Tuning a minibinder against a CarD family regulator

The starting design is a 66-residue minibinder with no well-defined place on its target: the prediction cannot settle on how the two fit together. The target is a CarD family transcriptional regulator from Acidobacteriota, possibly just one domain of it.

Target sequence: MYKTGDHVFYPKGGVFVIEKECDKTIAGRQLHFYDLVSCDGKTKISIPTDNVERVGVRRLVSQSELQDCVDSWTPDFKISKLHHKNRKSRFELMRQSGSFSDMGSVVVTIHHLIKKAKATFEEKRMYDQIRKRLIDEIEIVKEIPADQTDEFLQGVLDEAITRKPVKTAEDEENAGVEEAEEVFS

Starting binder: QKKFKIKVKIYKEPEDNDTVVYFYFEDKKKGKDKSTRIKWIFAFPPDIDIEDFREYAEELAKELLQ

Backbone model:
Amino acid sequence: MYKTGDHVFYPKGGVFVIEKECDKTIAGRQLHFYDLVSCDGKTKISIPTDNVERVGVRRLVSQSELQDCVDSWTPDFKISKLHHKNRKSRFELMRQSGSFSDMGSVVVTIHHLIKKAKATFEEKRMYDQIRKRLIDEIEIVKEIPADQTDEFLQGVLDEAITRKPVKTAEDEENAGVEEAEEVFS
Amino acid sequence: QKKFKIKVKIYKEPEDNDTVVYFYFEDKKKGKDKSTRIKWIFAFPPDIDIEDFREYAEELAKELLQ
Repeated sequence: MYKTGDHVFYPKGGVFVIEKECDKTIAGRQLHFYDLVSCDGKTKISIPTDNVERVGVRRLVSQSELQDCVDSWTPDFKISKLHHKNRKSRFELMRQSGSFSDMGSVVVTIHHLIKKAKATFEEKRMYDQIRKRLIDEIEIVKEIPADQTDEFLQGVLDEAITRKPVKTAEDEENAGVEEAEEVFS
Repeated sequence: QKKFKIKVKIYKEPEDNDTVVYFYFEDKKKGKDKSTRIKWIFAFPPDIDIEDFREYAEELAKELLQ
């Protein structure tokens, strides 16, 4: 349940503020809505309260969740090694999820491809779109201005592409066996 | 008399089959400049009948301008 003033993320539109709740009668049905507005005021979204989870609306990540994600960012080397046509479908699926983790994975992986001069024009456009949505969310979560947020994100991305793959202890244990098979098969 | 020209588009989203209603409010003095448009988007579950919604779309658009 959301309330006025809450910041939320809508996968199809980015960061919004809950402006109000209201009732409307549409085709003889009374529906209760959240009215959301983007920071620039140019986009308003009305979503029935019963449909909010179905359309993927989520709360913004916490400061600790943000920091954990950022500290663990590394390129997805399985995806970056694919032919660009196969990468596209993987990136679009992750972007559509709207999760902070998936958007981070896509943006870091494309950042890696850009630095290797292997990113397509479509991937660069997706990178810019996701980067802007991350900046909008981070700006609010960390309470810093947009230009400082852009600089922060740039620094984190530059560092992330120098890291070796970072996995949980469980993932590394399993990946050690599976990674050896994938690398040589 | 109205400040805005209202355009309404209703269609099904191809990936999730949601019914999406777009209201575009174009300033009559600047109507072709998309950067000055205001969008209002309604996202409904797939079982909403578009013909039922279209009947009330003009009245809903008037309410949105208040």

All structures and outcomes here come from computation, and none has been measured in an experiment. Each round mutates the running best and is compared with it. Mutations are always in the binder.

Problem: What does I50->L, in the binder's first helix, do to the complex?

Solution: Predicted binding is essentially unchanged. Leucine and isoleucine are hydrophobic isomers, so the chemical change is small, and the binder has no reliable placement with either one. The starting design remains the running best.

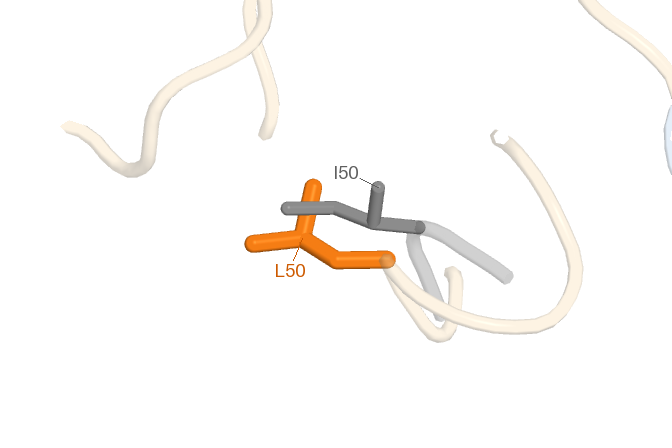
I50->L in close-up, with the old side chain gray and the new one orange; target residues, blue in these views, are too distant to appear here. Throughout, dashed lines are the polar contacts of just the one model drawn; the discussion ignores those that don't recur across predictions.

Problem: How does the binder fare with R37->Y + I48->Y, both in loops?

Solution: Predicted binding is improved, and the binder now takes up a defined position. Y48 lies against the target's R29 and L31, while Y37 only grazes the target's K42. A tyrosine ring suits a leucine and the long hydrocarbon stem of an arginine, and removing R37 might ease repulsion near a lysine. Since the mutations arrive together, neither can take the credit alone. Both enter the running best.

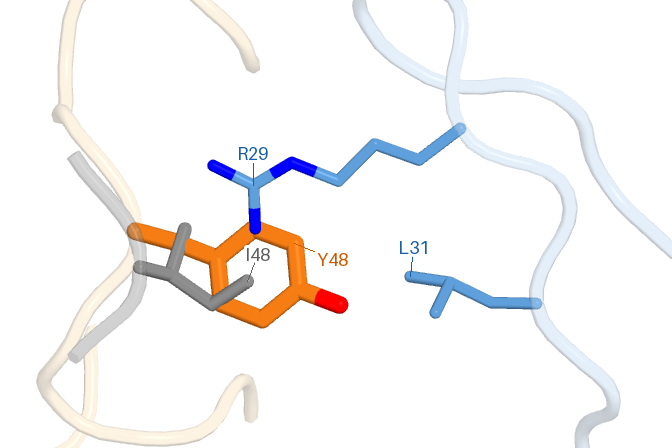
I48->Y with the target's R29 and L31.

Problem: What happens with A43->L + F44->Y, neighbors on the binder's third strand?

Solution: This pair is predicted to destabilize the complex, and the placement becomes uncertain again. A43 had made backbone hydrogen bonds to the target's S46 and N51, and F44 had rested on a hydrophobic patch formed by the target's I26, L31 and F33. A hydroxyl may be unwelcome on that patch, or leucine may fit poorly at 43; this round cannot separate the two. Neither is kept.

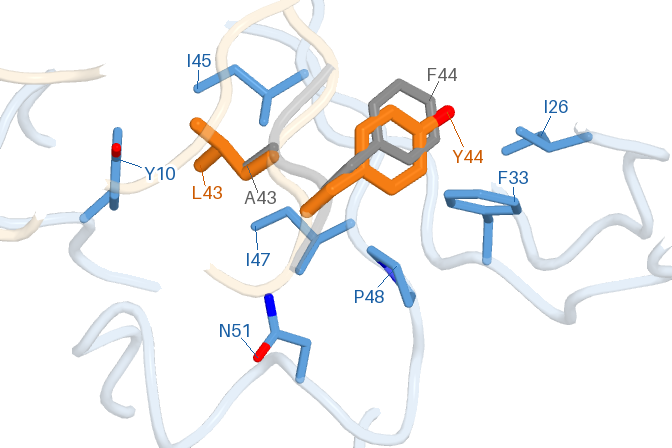
A43->L + F44->Y among the target's Y10, I26, F33, I45, I47 and N51.

Problem: What about A43->Y on its own?

Solution: The mutant is predicted to bind more tightly. Y43 keeps the backbone pairing with the target's S46, packs against its Y10, I45, I47 and V55, and hydrogen bonds to Y10. The ring probably covers hydrophobic surface that alanine is too small to reach, while also offering a polar tip.

Elsewhere, binder D16 trades a salt bridge with the target's K12 for packing and a salt bridge with R54, and binder Y56 leaves the target's K24. Y43 joins the running best.

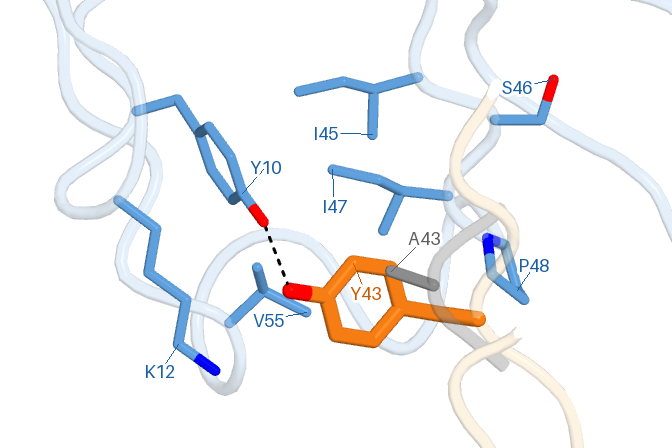
A43->Y with the target's Y10, I45, S46, I47 and V55.

Problem: What is the effect of W40->D, earlier on the same strand?

Solution: Predicted binding is sharply reduced, and the binder no longer has a dependable position. W40 had lain across the target's K44 and I45 and hydrogen bonded to S46. Aspartate might seem a natural partner for a lysine, but it likely cannot replace the broad, flat surface of tryptophan. W40 stays.

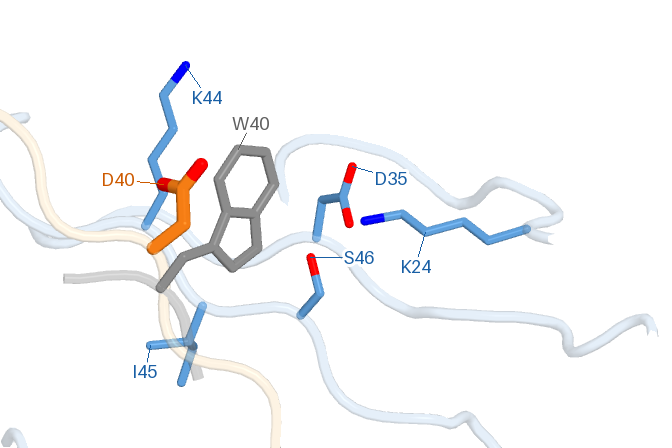
W40->D near the target's K24, D35, K44, I45 and S46.

Problem: How does the next position along respond to I41->Q?

Solution: The complex is predicted to be strongly destabilized, with no clear binding arrangement left. I41 had paired backbone to backbone with the target's K44 and S46, and its side chain had packed on I45. Glutamine has the same backbone groups, so the likely cause is the side chain: branched, hydrophobic isoleucine favors a strand and suits an isoleucine partner better than a flexible amide does. The running best keeps I41.

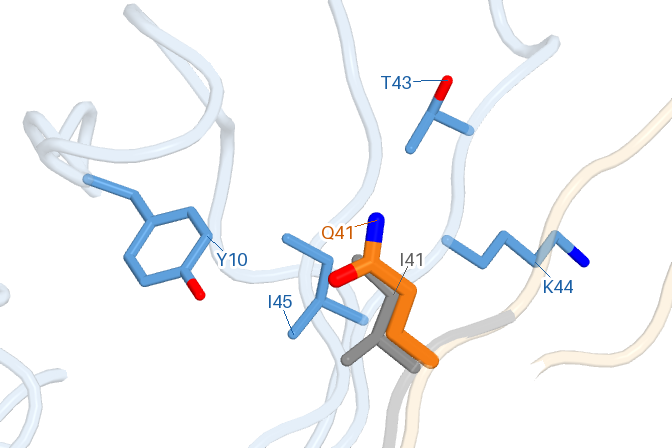
I41->Q beside the target's Y10, T43, K44 and I45.

Problem: Where does F42->L, also on the third strand, leave the design?

Solution: It is predicted to bind far more weakly, and its placement is again unresolved. F42 had sat against the target's K24, I26 and S46. Leucine is still hydrophobic, which suggests that the size or flatness of the ring matters here too. The mutation is dropped.

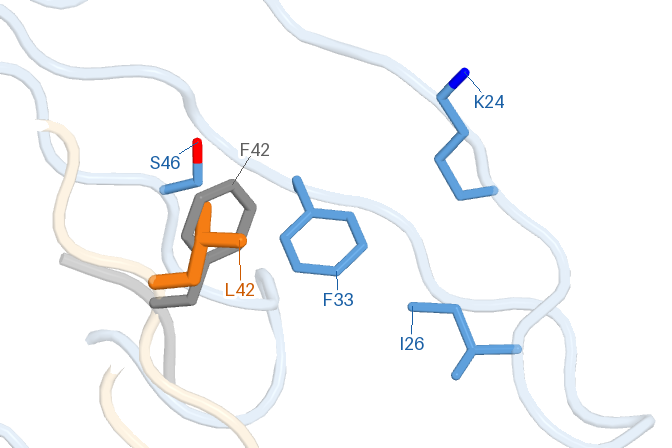
F42->L with the target's K24, I26, F33 and S46.

Problem: What does W40->E give?

Solution: Predicted binding is greatly reduced, without a trustworthy model of the complex. Glutamate reaches farther than aspartate, yet it also gives up the tryptophan that rested on the target's K44 and I45 and bonded to S46. Both results point to a need for bulk and packing at 40, though only acidic replacements have been compared. W40 is retained.

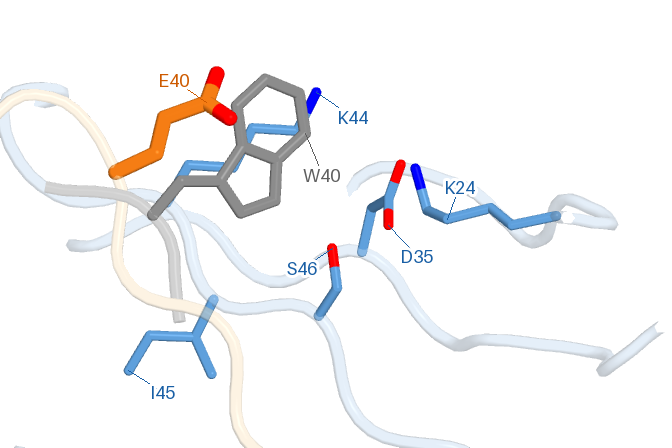
W40->E near the target's K24, D35, K44, I45 and S46.

Problem: How does D47->E, in the loop after the third strand, affect the interface?

Solution: The mutation is predicted to destabilize the complex. E47 preserves the salt bridge that D47 made with the target's R29 and adds packing against it, while binder Y48 picks up the target's A27. These gains do not explain the decline; the longer side chain may simply suit the loop less well. D47 remains.

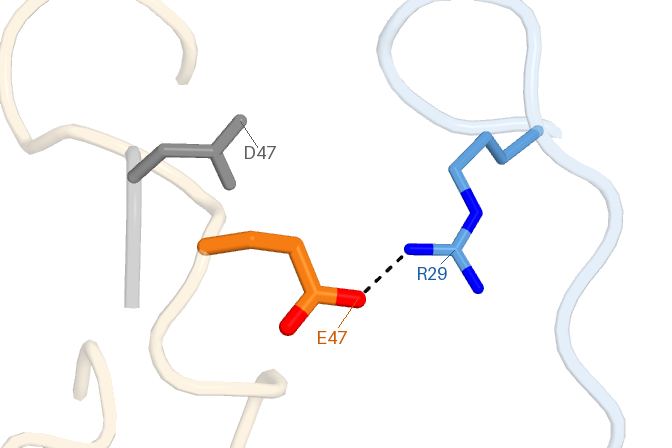
D47->E and the target's R29, with the old binder laid onto the new pose.

Problem: What follows from D18->N, on the binder's second strand?

Solution: Predicted binding is reduced. D18 had a hydrogen bond to the target's N51 and a salt bridge with R54. Neutral N18 hydrogen bonds to both, but the salt bridge is gone, and binder D16 loses its own packing and salt bridge with R54. That looser hold on R54 may contribute, although it need not be the whole cause. The running best stands.

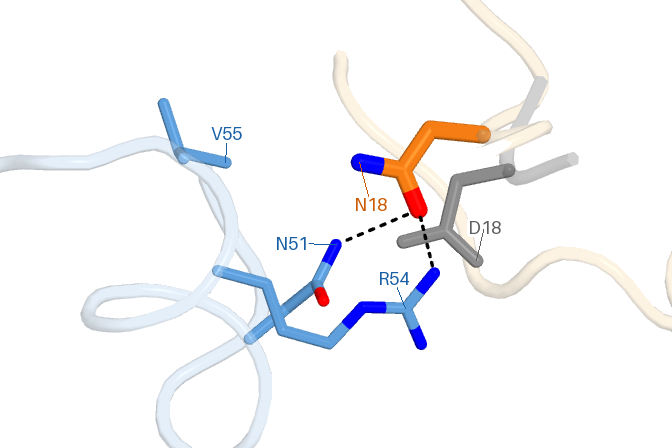
D18->N with the target's N51, R54 and V55.

Problem: What comes of E13->Q + Y43->W, on the first and third strands?

Solution: The pair is predicted to bind much more weakly. At 13, a salt bridge with the target's K12 becomes a neutral hydrogen bond. W43 keeps tyrosine's hydrogen bonds and its packing on the target's Y10, I47 and V55, but touches K12 in place of I45. Binder D16 also stops packing on R54. The lost charge, the bulkier ring or both could be responsible, and neither mutation is carried forward.

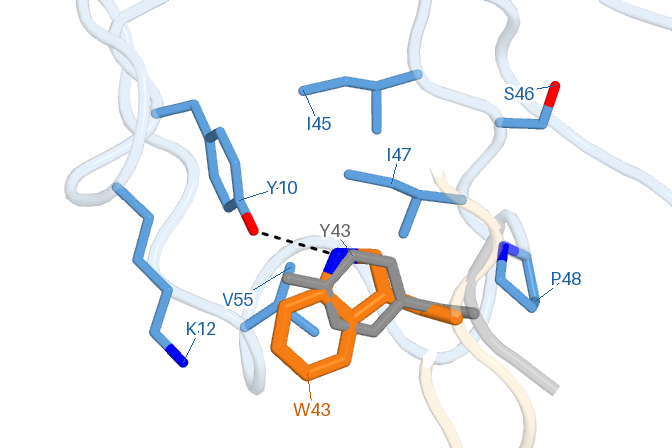
Y43->W among the target's Y10, K12, I45, S46, I47 and V55.

Problem: And E13->W alone?

Solution: Here predicted binding is reduced. Tryptophan leans on the target's K12 where glutamate had formed a salt bridge. The binder also loses the salt bridge from D16 to the target's R54 and the hydrogen bond from D18 to N51. Both designs that neutralize position 13 fall behind, consistent with K12 preferring an acidic partner. E13 stays.

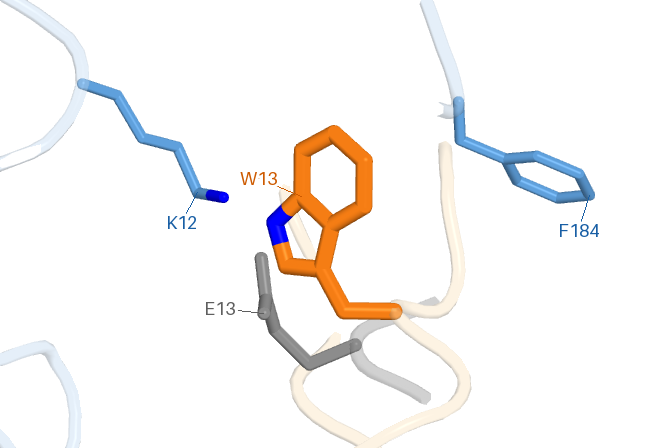
E13->W with the target's K12 and F184.

Problem: What does the second strand make of D18->L?

Solution: This mutation is predicted to stabilize the complex. L18 only brushes the target's N51 and V55, giving up aspartate's hydrogen bond to N51 and salt bridge with R54, and binder D16 loses its R54 salt bridge too. The contacts offer no clear reason for the gain.

Since asparagine and leucine both remove the charge, with opposite results, charge alone cannot explain this position. Leucine may better suit the strand, or be less costly to shield from water near V55. It becomes part of the running best.

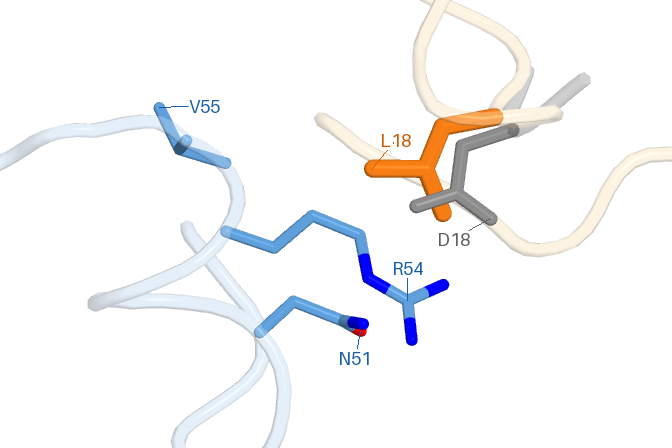
D18->L with the target's N51, R54 and V55.

Problem: How does D16->P play out in the nearby loop?

Solution: The binder is predicted to bind more weakly. P16 packs on the target's R54, as D16 did, and adds a backbone hydrogen bond to it, so lost contacts are not the explanation. Proline may restrict the loop awkwardly, or a negative charge near the arginine may help even without a salt bridge. D16 is kept.

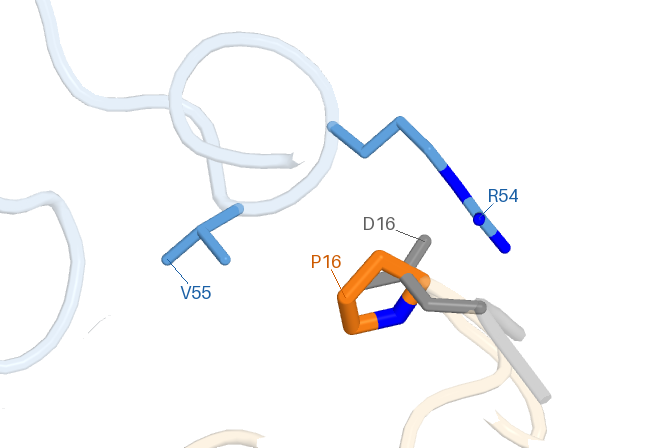
D16->P next to the target's R54 and V55.

Problem: What is the result of F44->L, back on the third strand?

Solution: Predicted binding is greatly improved. L44 touches the target's I26 and F33, just as F44 did in the running best, so the partners alone do not account for the change. A smaller hydrophobic side chain may fit this patch more comfortably. That would agree with the earlier setback involving the larger Y44, though that round also changed position 43. The running best now carries L44.

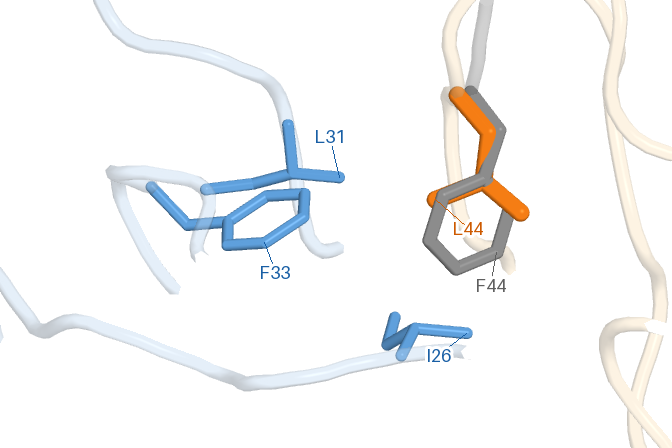
F44->L against the target's I26, L31 and F33.

Problem: What does D33->G do in another of the binder's loops?

Solution: It leaves predicted binding about the same. Neither aspartate nor glycine makes a lasting contact with the target here, which probably explains why losing the charge and adding flexibility matter so little. The running best keeps D33.

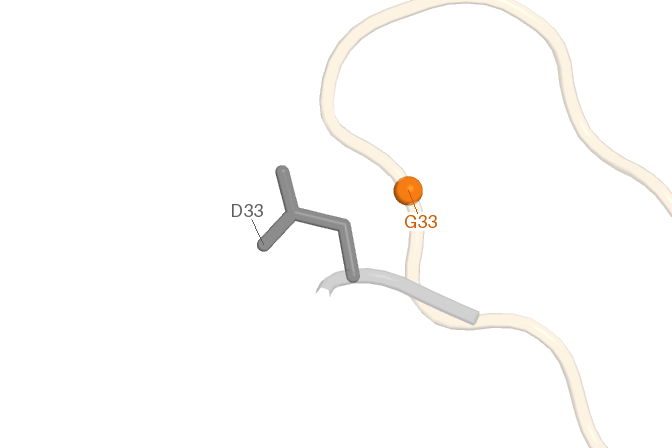
D33->G, with the old binder laid onto the new pose and no target residue near enough to show.

Problem: How does the design respond to I38->Y, toward the start of the third strand?

Solution: The change is predicted to destabilize the complex. Y38 packs on the target's K42, which I38 hardly reached, and binder P45 and P46 gain contacts with the target's P48 and R54, respectively. However, binder L44 loses the target's F33, and binder D52 loses A27. The larger ring may shift the binder at the expense of a better fit elsewhere. I38 stays.

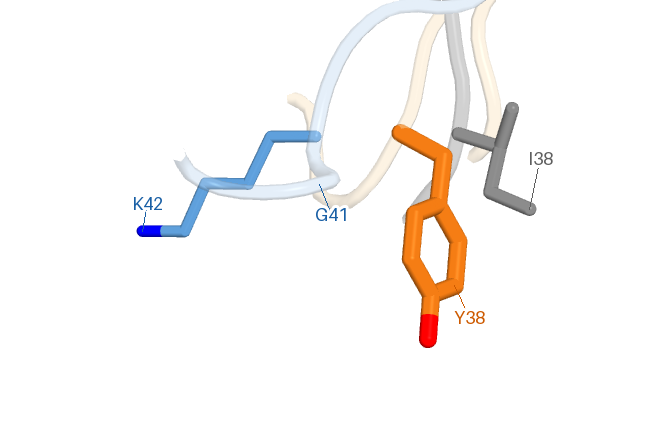
I38->Y beside the target's G41 and K42.

The best design overall carries D18->L + R37->Y + A43->Y + F44->L + I48->Y. It is predicted to bind far more tightly than the start, and its interface is modelled with confidence.

Final binder: QKKFKIKVKIYKEPEDNLTVVYFYFEDKKKGKDKSTYIKWIFYLPPDYDIEDFREYAEELAKELLQ

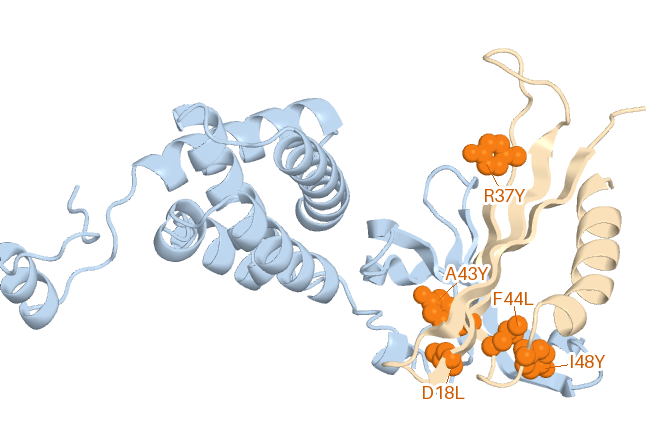
The whole final complex, with the target pale blue, the binder pale orange and the side chains that differ from the start as orange spheres.

The predictions favor a binder that lays a strand alongside the target's K42 to S46, pairing through the backbones of K39, I41 and Y43. The side chains along that strand each have their own preference: a large aromatic at 40 over the target's K44 and I45, a branched hydrophobic residue at 41 against I45, and phenylalanine at 42 against K24 and S46. Tyrosine suits 43, where it meets the target's Y10, I45, I47 and V55, while the smaller leucine suits 44, on I26 and F33.

Around this core, binder P45, Y48, F53 and Y56 cover the target's surface at I26, R29 and L31. The predictions also favor glutamate at 13 for the target's K12, aspartate at 47 for R29, aspartate over proline at 16 near R54, and leucine at 18. They argue against acids at 40, glutamine at 41, a smaller side chain at 42 and tyrosine at 38. Extra contacts alone are a poor guide on this target, since several mutations add them and still reduce predicted binding.